Client: The surface my antibody Fv covers takes in part of a helix, neighbouring strands and the loops between them. The target is VirB7, a putative lipoprotein of the type IV secretion system in Xanthomonadaceae.

Target: MKKILMAATAAVLLSACAAGPGNADVEDALGRYVEEAGGADPVFEDLEVGKCEEASPGYACSVTGKLTVAMGRRTQTDDLVGTFVFDEVDGHWRVVGQR

Starting Fv: VH: EVQLQQSGPELVKPGASVKMSCKASGYTGEWNYDHWVKQKPGQGLEWIGFIFTVLGIRKYNEKFKGKATLTSDKSSSTAYMELSSLTSKDSAVYYCARAIGKDDDSWYWGQGTTLTVSS VL: DVLMTQTPLSLPVSLGDQASISCRSSQSLDDDEPGNSLEWYLQKPGQSPKLLIYKESIRASGVPDRFSGSGSGTDFTLKISRVEAEDLGVYYCFQSGSEQPTFGGGTKLEIK

Here is the predicted structure of the unmutated complex.
Amino acid sequence: MKKILMAATAAVLLSACAAGPGNADVEDALGRYVEEAGGADPVFEDLEVGKCEEASPGYACSVTGKLTVAMGRRTQTDDLVGTFVFDEVDGHWRVVGQR
Amino acid sequence: EVQLQQSGPELVKPGASVKMSCKASGYTGEWNYDHWVKQKPGQGLEWIGFIFTVLGIRKYNEKFKGKATLTSDKSSSTAYMELSSLTSKDSAVYYCARAIGKDDDSWYWGQGTTLTVSS
Amino acid sequence: DVLMTQTPLSLPVSLGDQASISCRSSQSLDDDEPGNSLEWYLQKPGQSPKLLIYKESIRASGVPDRFSGSGSGTDFTLKISRVEAEDLGVYYCFQSGSEQPTFGGGTKLEIK
Repeated sequence: MKKILMAATAAVLLSACAAGPGNADVEDALGRYVEEAGGADPVFEDLEVGKCEEASPGYACSVTGKLTVAMGRRTQTDDLVGTFVFDEVDGHWRVVGQR
Repeated sequence: EVQLQQSGPELVKPGASVKMSCKASGYTGEWNYDHWVKQKPGQGLEWIGFIFTVLGIRKYNEKFKGKATLTSDKSSSTAYMELSSLTSKDSAVYYCARAIGKDDDSWYWGQGTTLTVSS
Repeated sequence: DVLMTQTPLSLPVSLGDQASISCRSSQSLDDDEPGNSLEWYLQKPGQSPKLLIYKESIRASGVPDRFSGSGSGTDFTLKISRVEAEDLGVYYCFQSGSEQPTFGGGTKLEIK
């Protein structure tokens, strides 16, 4: 908590000049979003967060990468290209929309 | 029981576009790939593409890029396919099929939509 | 793309005969990534395809035990031990684990 709090404070200061979520925040939010939709074991590769613009609420950010998920006893790998709306809730970024 | 209900038959002229629908019932989840398949009269099955609505992922058979456009409406659990610049070669039965990948490797099929392009 | 080649294109039988339908893929379906699954479908006239076999050999719910699937790698077989009238139609093999799902060309099971 103390080390995490200091790191979070430093990350907040580093991100205070940049609005919206960073790459790690986006990966965590998308992973949770996939799991909440019923997916299993999401793996993101080459995830890139592009331009973010203010939305109401949160930020609309372009995202590219590759997603691998479990599909029965198989995995499915697809290109992820889209714009998602992220909002910070209880100290965590979450997907709240999709454009 | 997952059931897919497709829109009714279409009779259209060459050069037009058509948008057909595939509405799911008996499944309330969001984890699904919606596939589309073409079958010309007396011929085999040809995969067109899929849409994965959760993340807005679409993939097309190269043969159908520029011909088919896949969209969906999450709130109504409905997938759509639009076919553009129609010719007689587009006359076929078009099936939608839903893959619910989490628990099942199989597809659940709609009844098909017959498209007739008549000059 | 994975090419799926079925033989024969037409298979005339008498009721009660054993039938055997072959499917060959242009690439092995046994790879570790992603999971590949070979399926068999029956399409009766005027109907959508119906799943018979998935994962090479597992019968779908409600499919009679006279249907059996086998094979691995690039070579797969569907067998019907005693053909009944309700079994007539076109059989398709199908792979769904590659980048683009692919159907075989079909095998028409018909009465001699």

Consultant: Residues are numbered sequentially along each chain. Every structure and binding effect here is predicted by computation, not measured. Each round makes a swap in the template, meaning the best design so far, and is judged against it.

Client: What does light-chain G35→D do? This CDR-L1 glycine only grazes target R74 and T75.

Consultant: Predicted affinity is about the same, so the template stays. The aspartate brushes target Q76 and T77 but finds no charged partner, which may be why it adds nothing.

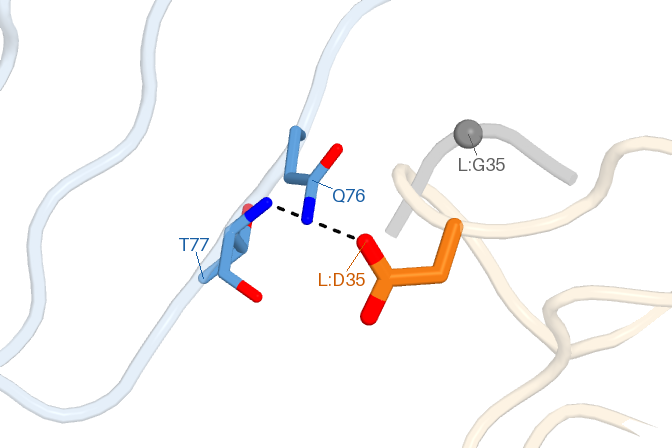
Light-chain G35→D near target Q76 and T77, with the old binder laid onto the new pose, the old residue gray, the new side chain orange and target residues blue. The close-ups each come from a single predicted structure, whose polar contacts are dashed; the description keeps to bonds found in a majority of the models.

Client: And heavy-chain A99→E, in CDR-H3, where the alanine hardly reaches target M71?

Consultant: Predicted affinity rises, and E99 enters the template. The glutamate lies against target M71 and forms a salt bridge with target R74. Its length probably lets it serve a greasy neighbour and a positive one together. Heavy-chain F50 also gains contact with target Q76, and heavy-chain D105 a backbone hydrogen bond to target R73.

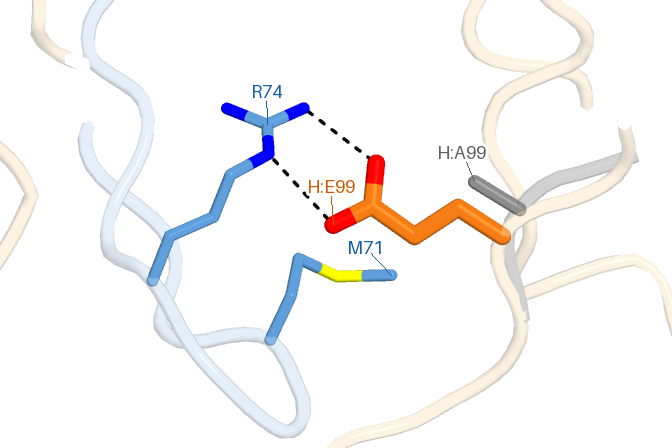
Heavy-chain A99→E with target M71 and R74.

Client: What about heavy-chain E99→R, replacing the glutamate that touches target M71 and pairs with R74?

Consultant: Predicted affinity falls, so E99 stays. Arginine still rests on target M71, but puts a positive charge beside R74. Repulsion in place of a salt bridge is the likely cause, suggesting that charge matters here as well as reach.

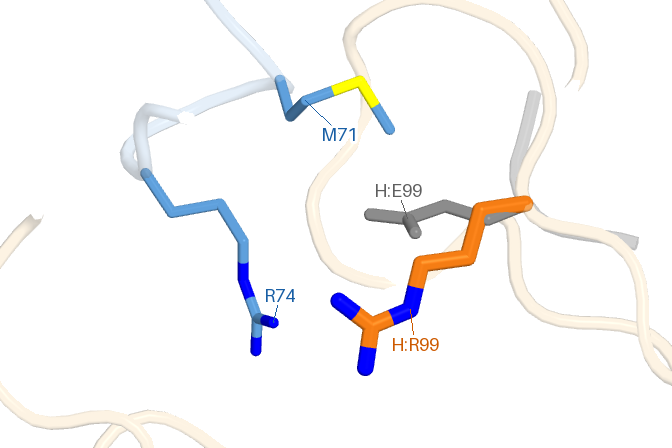
Heavy-chain E99→R beside target M71 and R74.

Client: Heavy-chain F50 in CDR-H2 lies against target Q76 and D78. How does F50→S fare?

Consultant: Predicted affinity barely moves, and the template keeps F50. Serine makes no lasting target contact, but heavy-chain Y33 settles against target D78 and heavy-chain K59 hydrogen-bonds to the backbone of target T77. Those neighbours may make up for the missing ring.

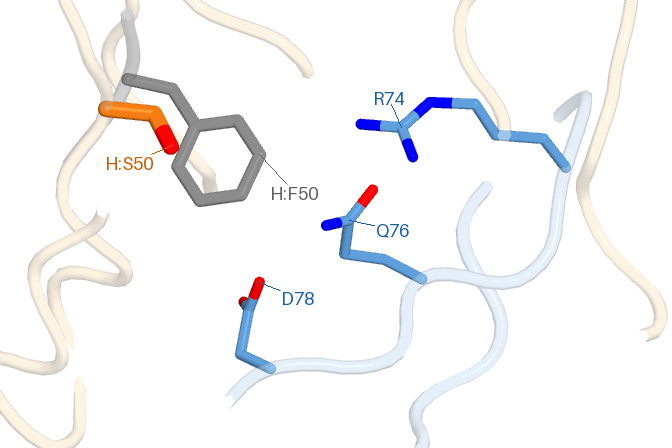
Heavy-chain F50→S with target R74, Q76 and D78.

Client: Light-chain Y54 is a framework residue that leans on target R73. What happens with Y54→W?

Consultant: Predicted affinity is lower, and the swap is dropped. Tryptophan still meets target R73, while heavy-chain W31 gains target A37 and heavy-chain Y33 loses target V69. The bulkier ring may shift how the Fv sits, though the contacts give no clear cause.

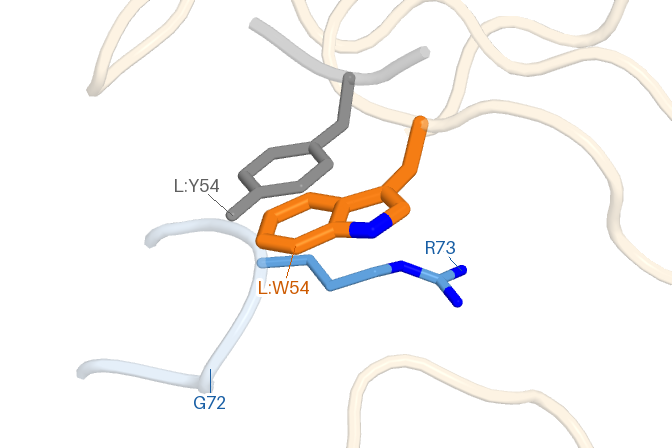
Light-chain Y54→W near target G72 and R73.

Client: And heavy-chain Y33→W? That CDR-H1 tyrosine sits against target V69, M71 and Q76.

Consultant: Here predicted affinity falls, so the tyrosine remains. Tryptophan keeps the same partners, but heavy-chain W31 loses target M71, and both heavy-chain D105 and light-chain E39 lose their contact with target R73. The larger ring seems to disturb the surrounding fit.

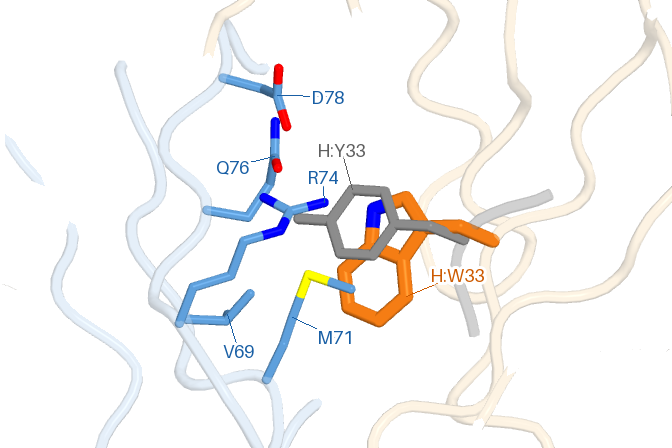
Heavy-chain Y33→W among target V69, M71, R74, Q76 and D78.

Client: Heavy-chain W31, also in CDR-H1, covers target V34, G38, G39, V69 and M71. What does W31→F give?

Consultant: Higher predicted affinity, and F31 joins the template. Phenylalanine keeps all those partners and adds target A37, through both packing and a hydrogen bond between backbones. The target's glycines leave its main chain exposed, and a compact, flat, nonpolar ring probably settles against it more snugly.

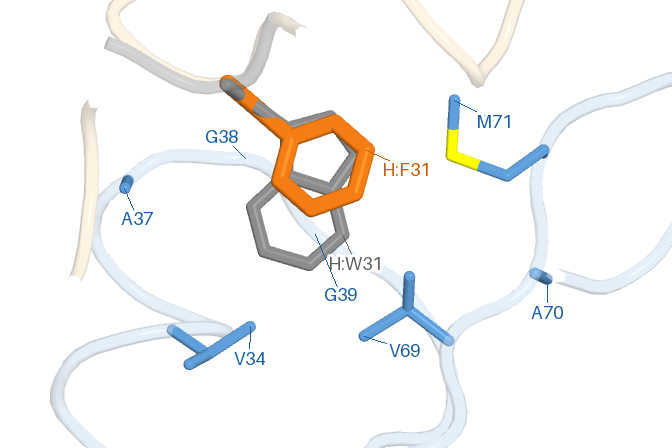
Heavy-chain W31→F with target V34, A37, G38, G39, V69, A70 and M71.

Client: What of heavy-chain G29→F, in the same loop? The glycine has no stable contact with the target.

Consultant: Predicted affinity falls, so G29 is kept. Phenylalanine doesn't engage the target either, and the contacts leave the loss unexplained. The loop may need glycine's freedom to bend.

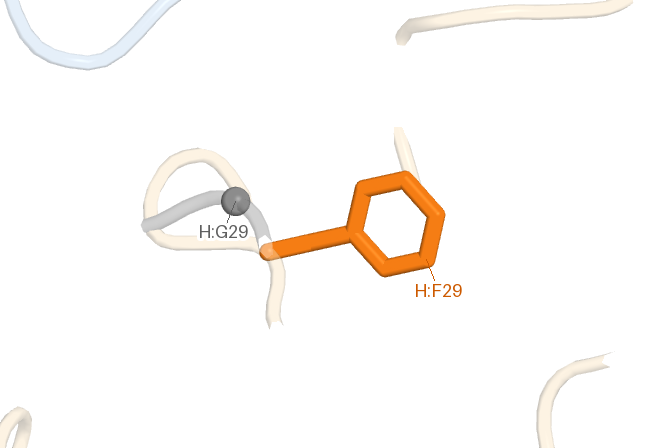
Heavy-chain G29→F, with no target residue close enough to draw.

Client: Heavy-chain L55 in CDR-H2 nestles against target Y33, V34, L80 and F84, with a backbone hydrogen bond to Q98. How about L55→M?

Consultant: Predicted affinity holds roughly level, leaving L55 in place. Methionine keeps that hydrophobic cluster and reaches target L67, but the bond to Q98 goes. Either greasy side chain appears to suit this patch.

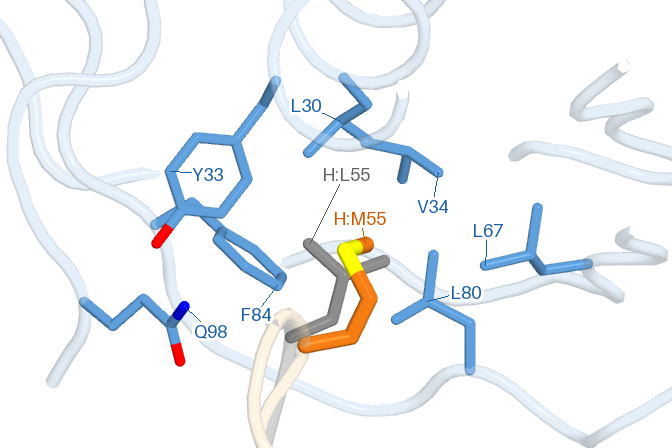
Heavy-chain L55→M with target L30, Y33, V34, L67, L80, F84 and Q98.

Client: And heavy-chain G101→F? The backbone of this CDR-H3 glycine hydrogen-bonds to that of target G72.

Consultant: The swap lowers predicted affinity and is discarded. The ring touches target M71, but the backbone bond disappears. So do the hydrogen bonds from heavy-chain Y33 to target D78 and from heavy-chain D105 to target R73. A bulky side chain probably keeps the two loops from approaching closely.

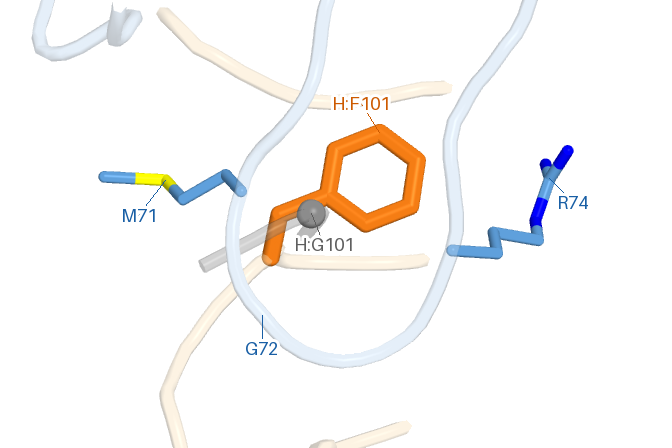
Heavy-chain G101→F near target M71, G72 and R74.

Client: Heavy-chain V54 in CDR-H2 rests on the target helix at Y33, V34 and A37. What does V54→I do?

Consultant: Predicted affinity is essentially unchanged, and the template is left alone. Isoleucine contacts target Y33 and A37 but not V34. A slightly longer aliphatic side chain seems to offer the helix nothing new.

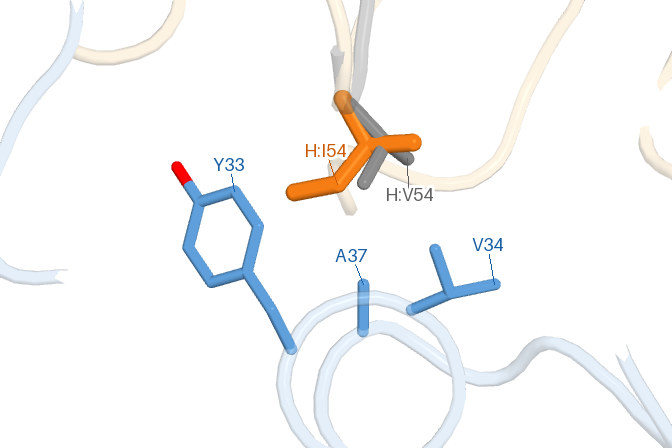
Heavy-chain V54→I with target Y33, V34 and A37.

Client: And heavy-chain V54→Y, replacing that same valine against target Y33, V34 and A37?

Consultant: Predicted affinity rises, so the template takes heavy-chain Y54. It lies on target Y33 and A37 and hydrogen-bonds to the backbone of that target tyrosine. A broad ring with a hydroxyl offers what neither valine nor isoleucine can, which plausibly explains the gain. Heavy-chain K59 also bonds to the backbone of target T77, although some packing elsewhere is lost, including heavy-chain F50 on target D78.

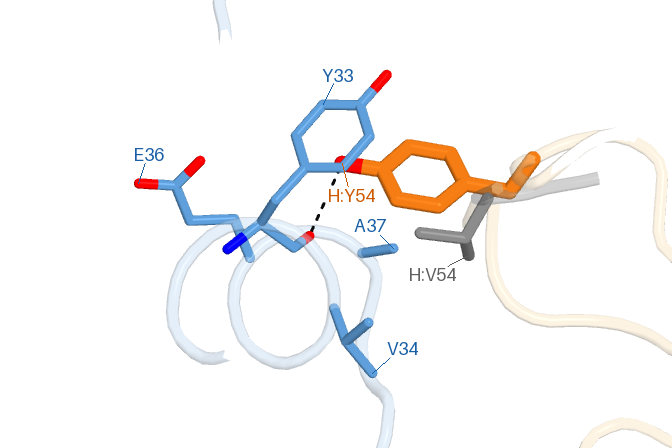
Heavy-chain V54→Y with target Y33, V34, E36 and A37.

Client: That leaves heavy-chain F50 touching target Q76. What comes of F50→N?

Consultant: Lower predicted affinity, so F50 stays. Asparagine trades packing for a hydrogen bond to target Q76. Since serine is tolerated in an earlier template, losing the ring may not be the whole story. The amide may be costly to strip of water, but the contacts don't settle it.

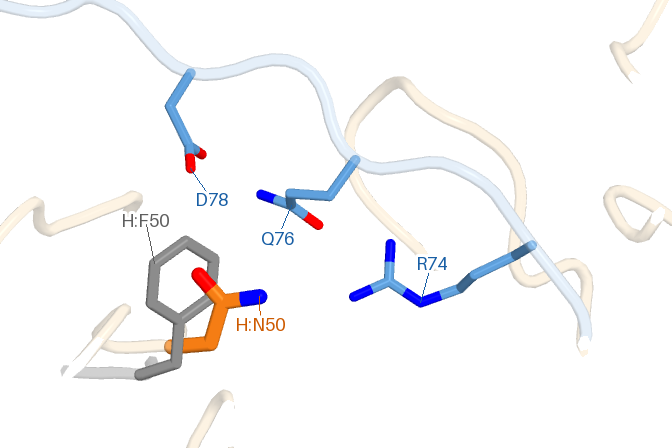
Heavy-chain F50→N with target R74, Q76 and D78.

Client: Heavy-chain F31 covers target A37, G38, G39, V69 and M71, and bonds to the A37 backbone. What about F31→H?

Consultant: Predicted affinity falls sharply, and F31 is retained. Histidine only skims target A37, losing the backbone bond and the other packing. Its smaller, polar ring is probably a poor match for this largely nonpolar surface.

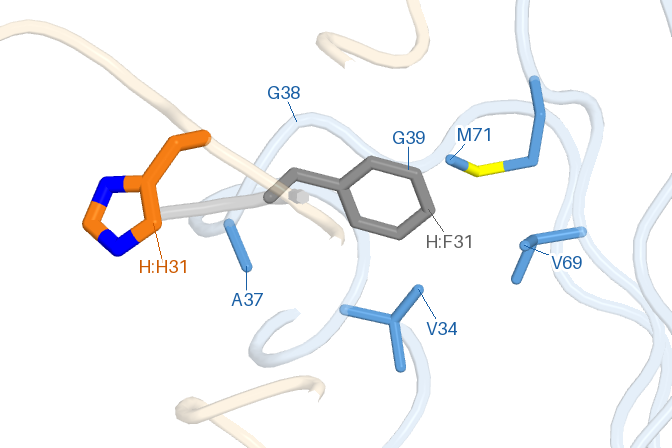
Heavy-chain F31→H with target V34, A37, G38, G39, V69 and M71.

Client: How does light-chain Y54→F fare, where the tyrosine lies against target R73?

Consultant: There is no real change in predicted affinity, and the tyrosine stays. Phenylalanine meets target R73 too, so the hydroxyl looks dispensable. Given the tryptophan result, ring size seems to matter more.

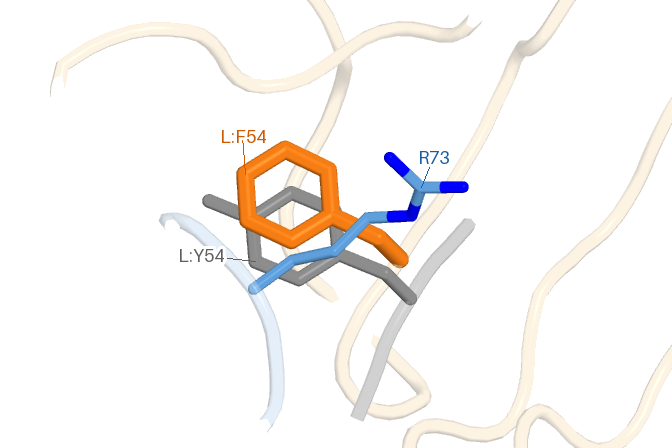
Light-chain Y54→F beside target R73.

Client: What about heavy-chain F31→L? The phenylalanine has its backbone bond to target A37 and packs from there across G38, G39, V69 and M71.

Consultant: Predicted affinity is far lower, so the template keeps F31. Leucine holds only target A37 and M71, without the backbone bond, and heavy-chain E99 loses M71. Greasiness alone appears insufficient. Tryptophan and phenylalanine both span the glycines and V69, whereas leucine and histidine do not, which points to a broad, hydrophobic aromatic face.

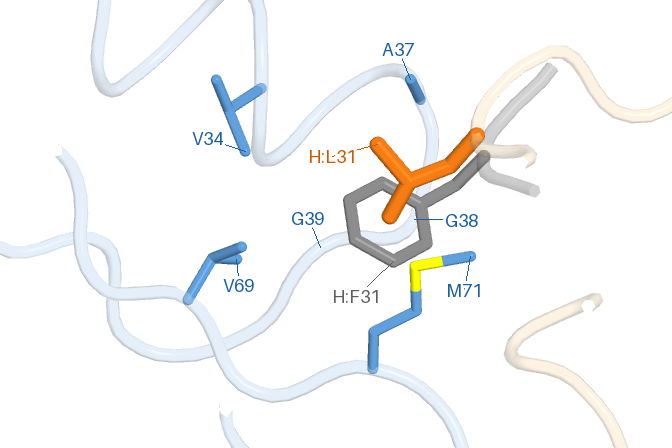
Heavy-chain F31→L with target V34, A37, G38, G39, V69 and M71.

Client: Heavy-chain I57 in CDR-H2 touches target D78. What does I57→Y do?

Consultant: Predicted affinity falls, and I57 remains. Tyrosine spreads over target D78, D79 and L80, but heavy-chain K59 loses its bond to the backbone of target T77. The added bulk may displace that neighbour, so wider contact need not mean a better fit.

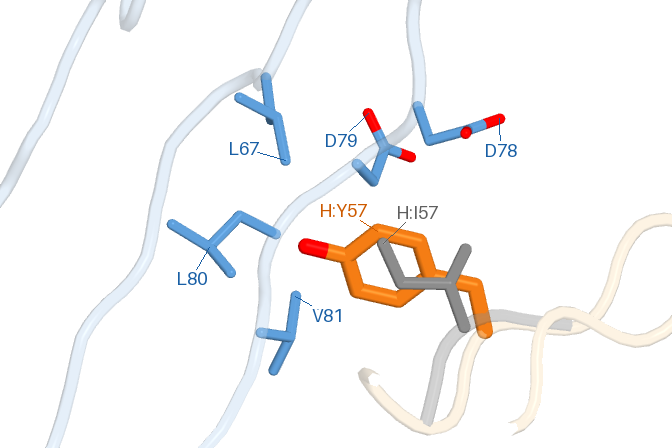
Heavy-chain I57→Y with target L67, D78, D79, L80 and V81.

Client: And heavy-chain G101→L? In this template the glycine only brushes target M71 and G72.

Consultant: Predicted affinity falls a long way, so G101 stays. Leucine contacts target A40 and M71, while heavy-chain K59 loses both its bond to target T77 and its salt bridge with target D78. As with phenylalanine, a side chain here seems to unseat polar contacts some distance away.

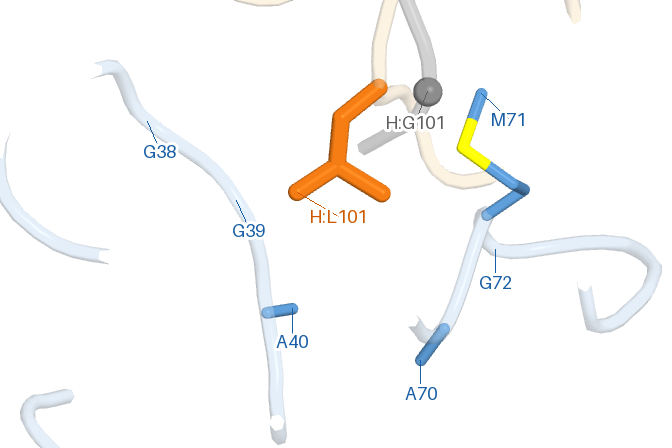
Heavy-chain G101→L with target G38, G39, A40, A70, M71 and G72.

Client: Which design comes out best overall?

Consultant: The one with heavy-chain W31→F + V54→Y + A99→E. Its predicted affinity is far higher than that of the starting Fv, and its interface is modelled with confidence.

Final Fv: VH: EVQLQQSGPELVKPGASVKMSCKASGYTGEFNYDHWVKQKPGQGLEWIGFIFTYLGIRKYNEKFKGKATLTSDKSSSTAYMELSSLTSKDSAVYYCAREIGKDDDSWYWGQGTTLTVSS VL: DVLMTQTPLSLPVSLGDQASISCRSSQSLDDDEPGNSLEWYLQKPGQSPKLLIYKESIRASGVPDRFSGSGSGTDFTLKISRVEAEDLGVYYCFQSGSEQPTFGGGTKLEIK

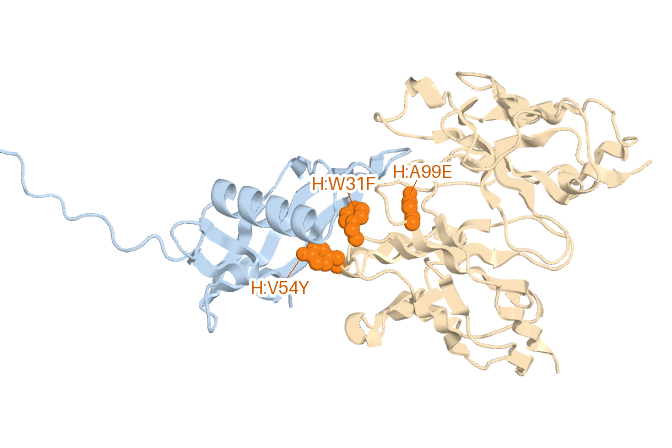
The whole final complex, with the target pale blue, the binder pale orange and the side chains that differ from the start as orange spheres.

Client: So what does this target want from a binder?

Consultant: The predictions favor aromatic rings around the target helix: phenylalanine at heavy-chain 31, over target A37, G38, G39, V69 and M71, and tyrosine at heavy-chain 54, against target Y33 and A37. Beside them, leucine or methionine at heavy-chain 55 suits the hydrophobic patch at target Y33 and F84.

At the target's arginines they favor acids, with heavy-chain E99 pairing with R74 and light-chain E39 with R73. Tyrosine or phenylalanine at light-chain 54 also supports R73. Along the adjoining target strand, heavy-chain Y33 hydrogen-bonds to D78, while heavy-chain K59 bonds to T77 and pairs with D78. Light-chain E39 and heavy-chain K59 are never swapped, so their roles rest on modelled contacts alone.

The predictions argue against histidine or leucine at heavy-chain 31, a positive charge at 99, asparagine at 50, and bulk in place of that chain's G29, G101 or I57. They also disfavor enlarging heavy-chain Y33 or light-chain Y54 to tryptophan.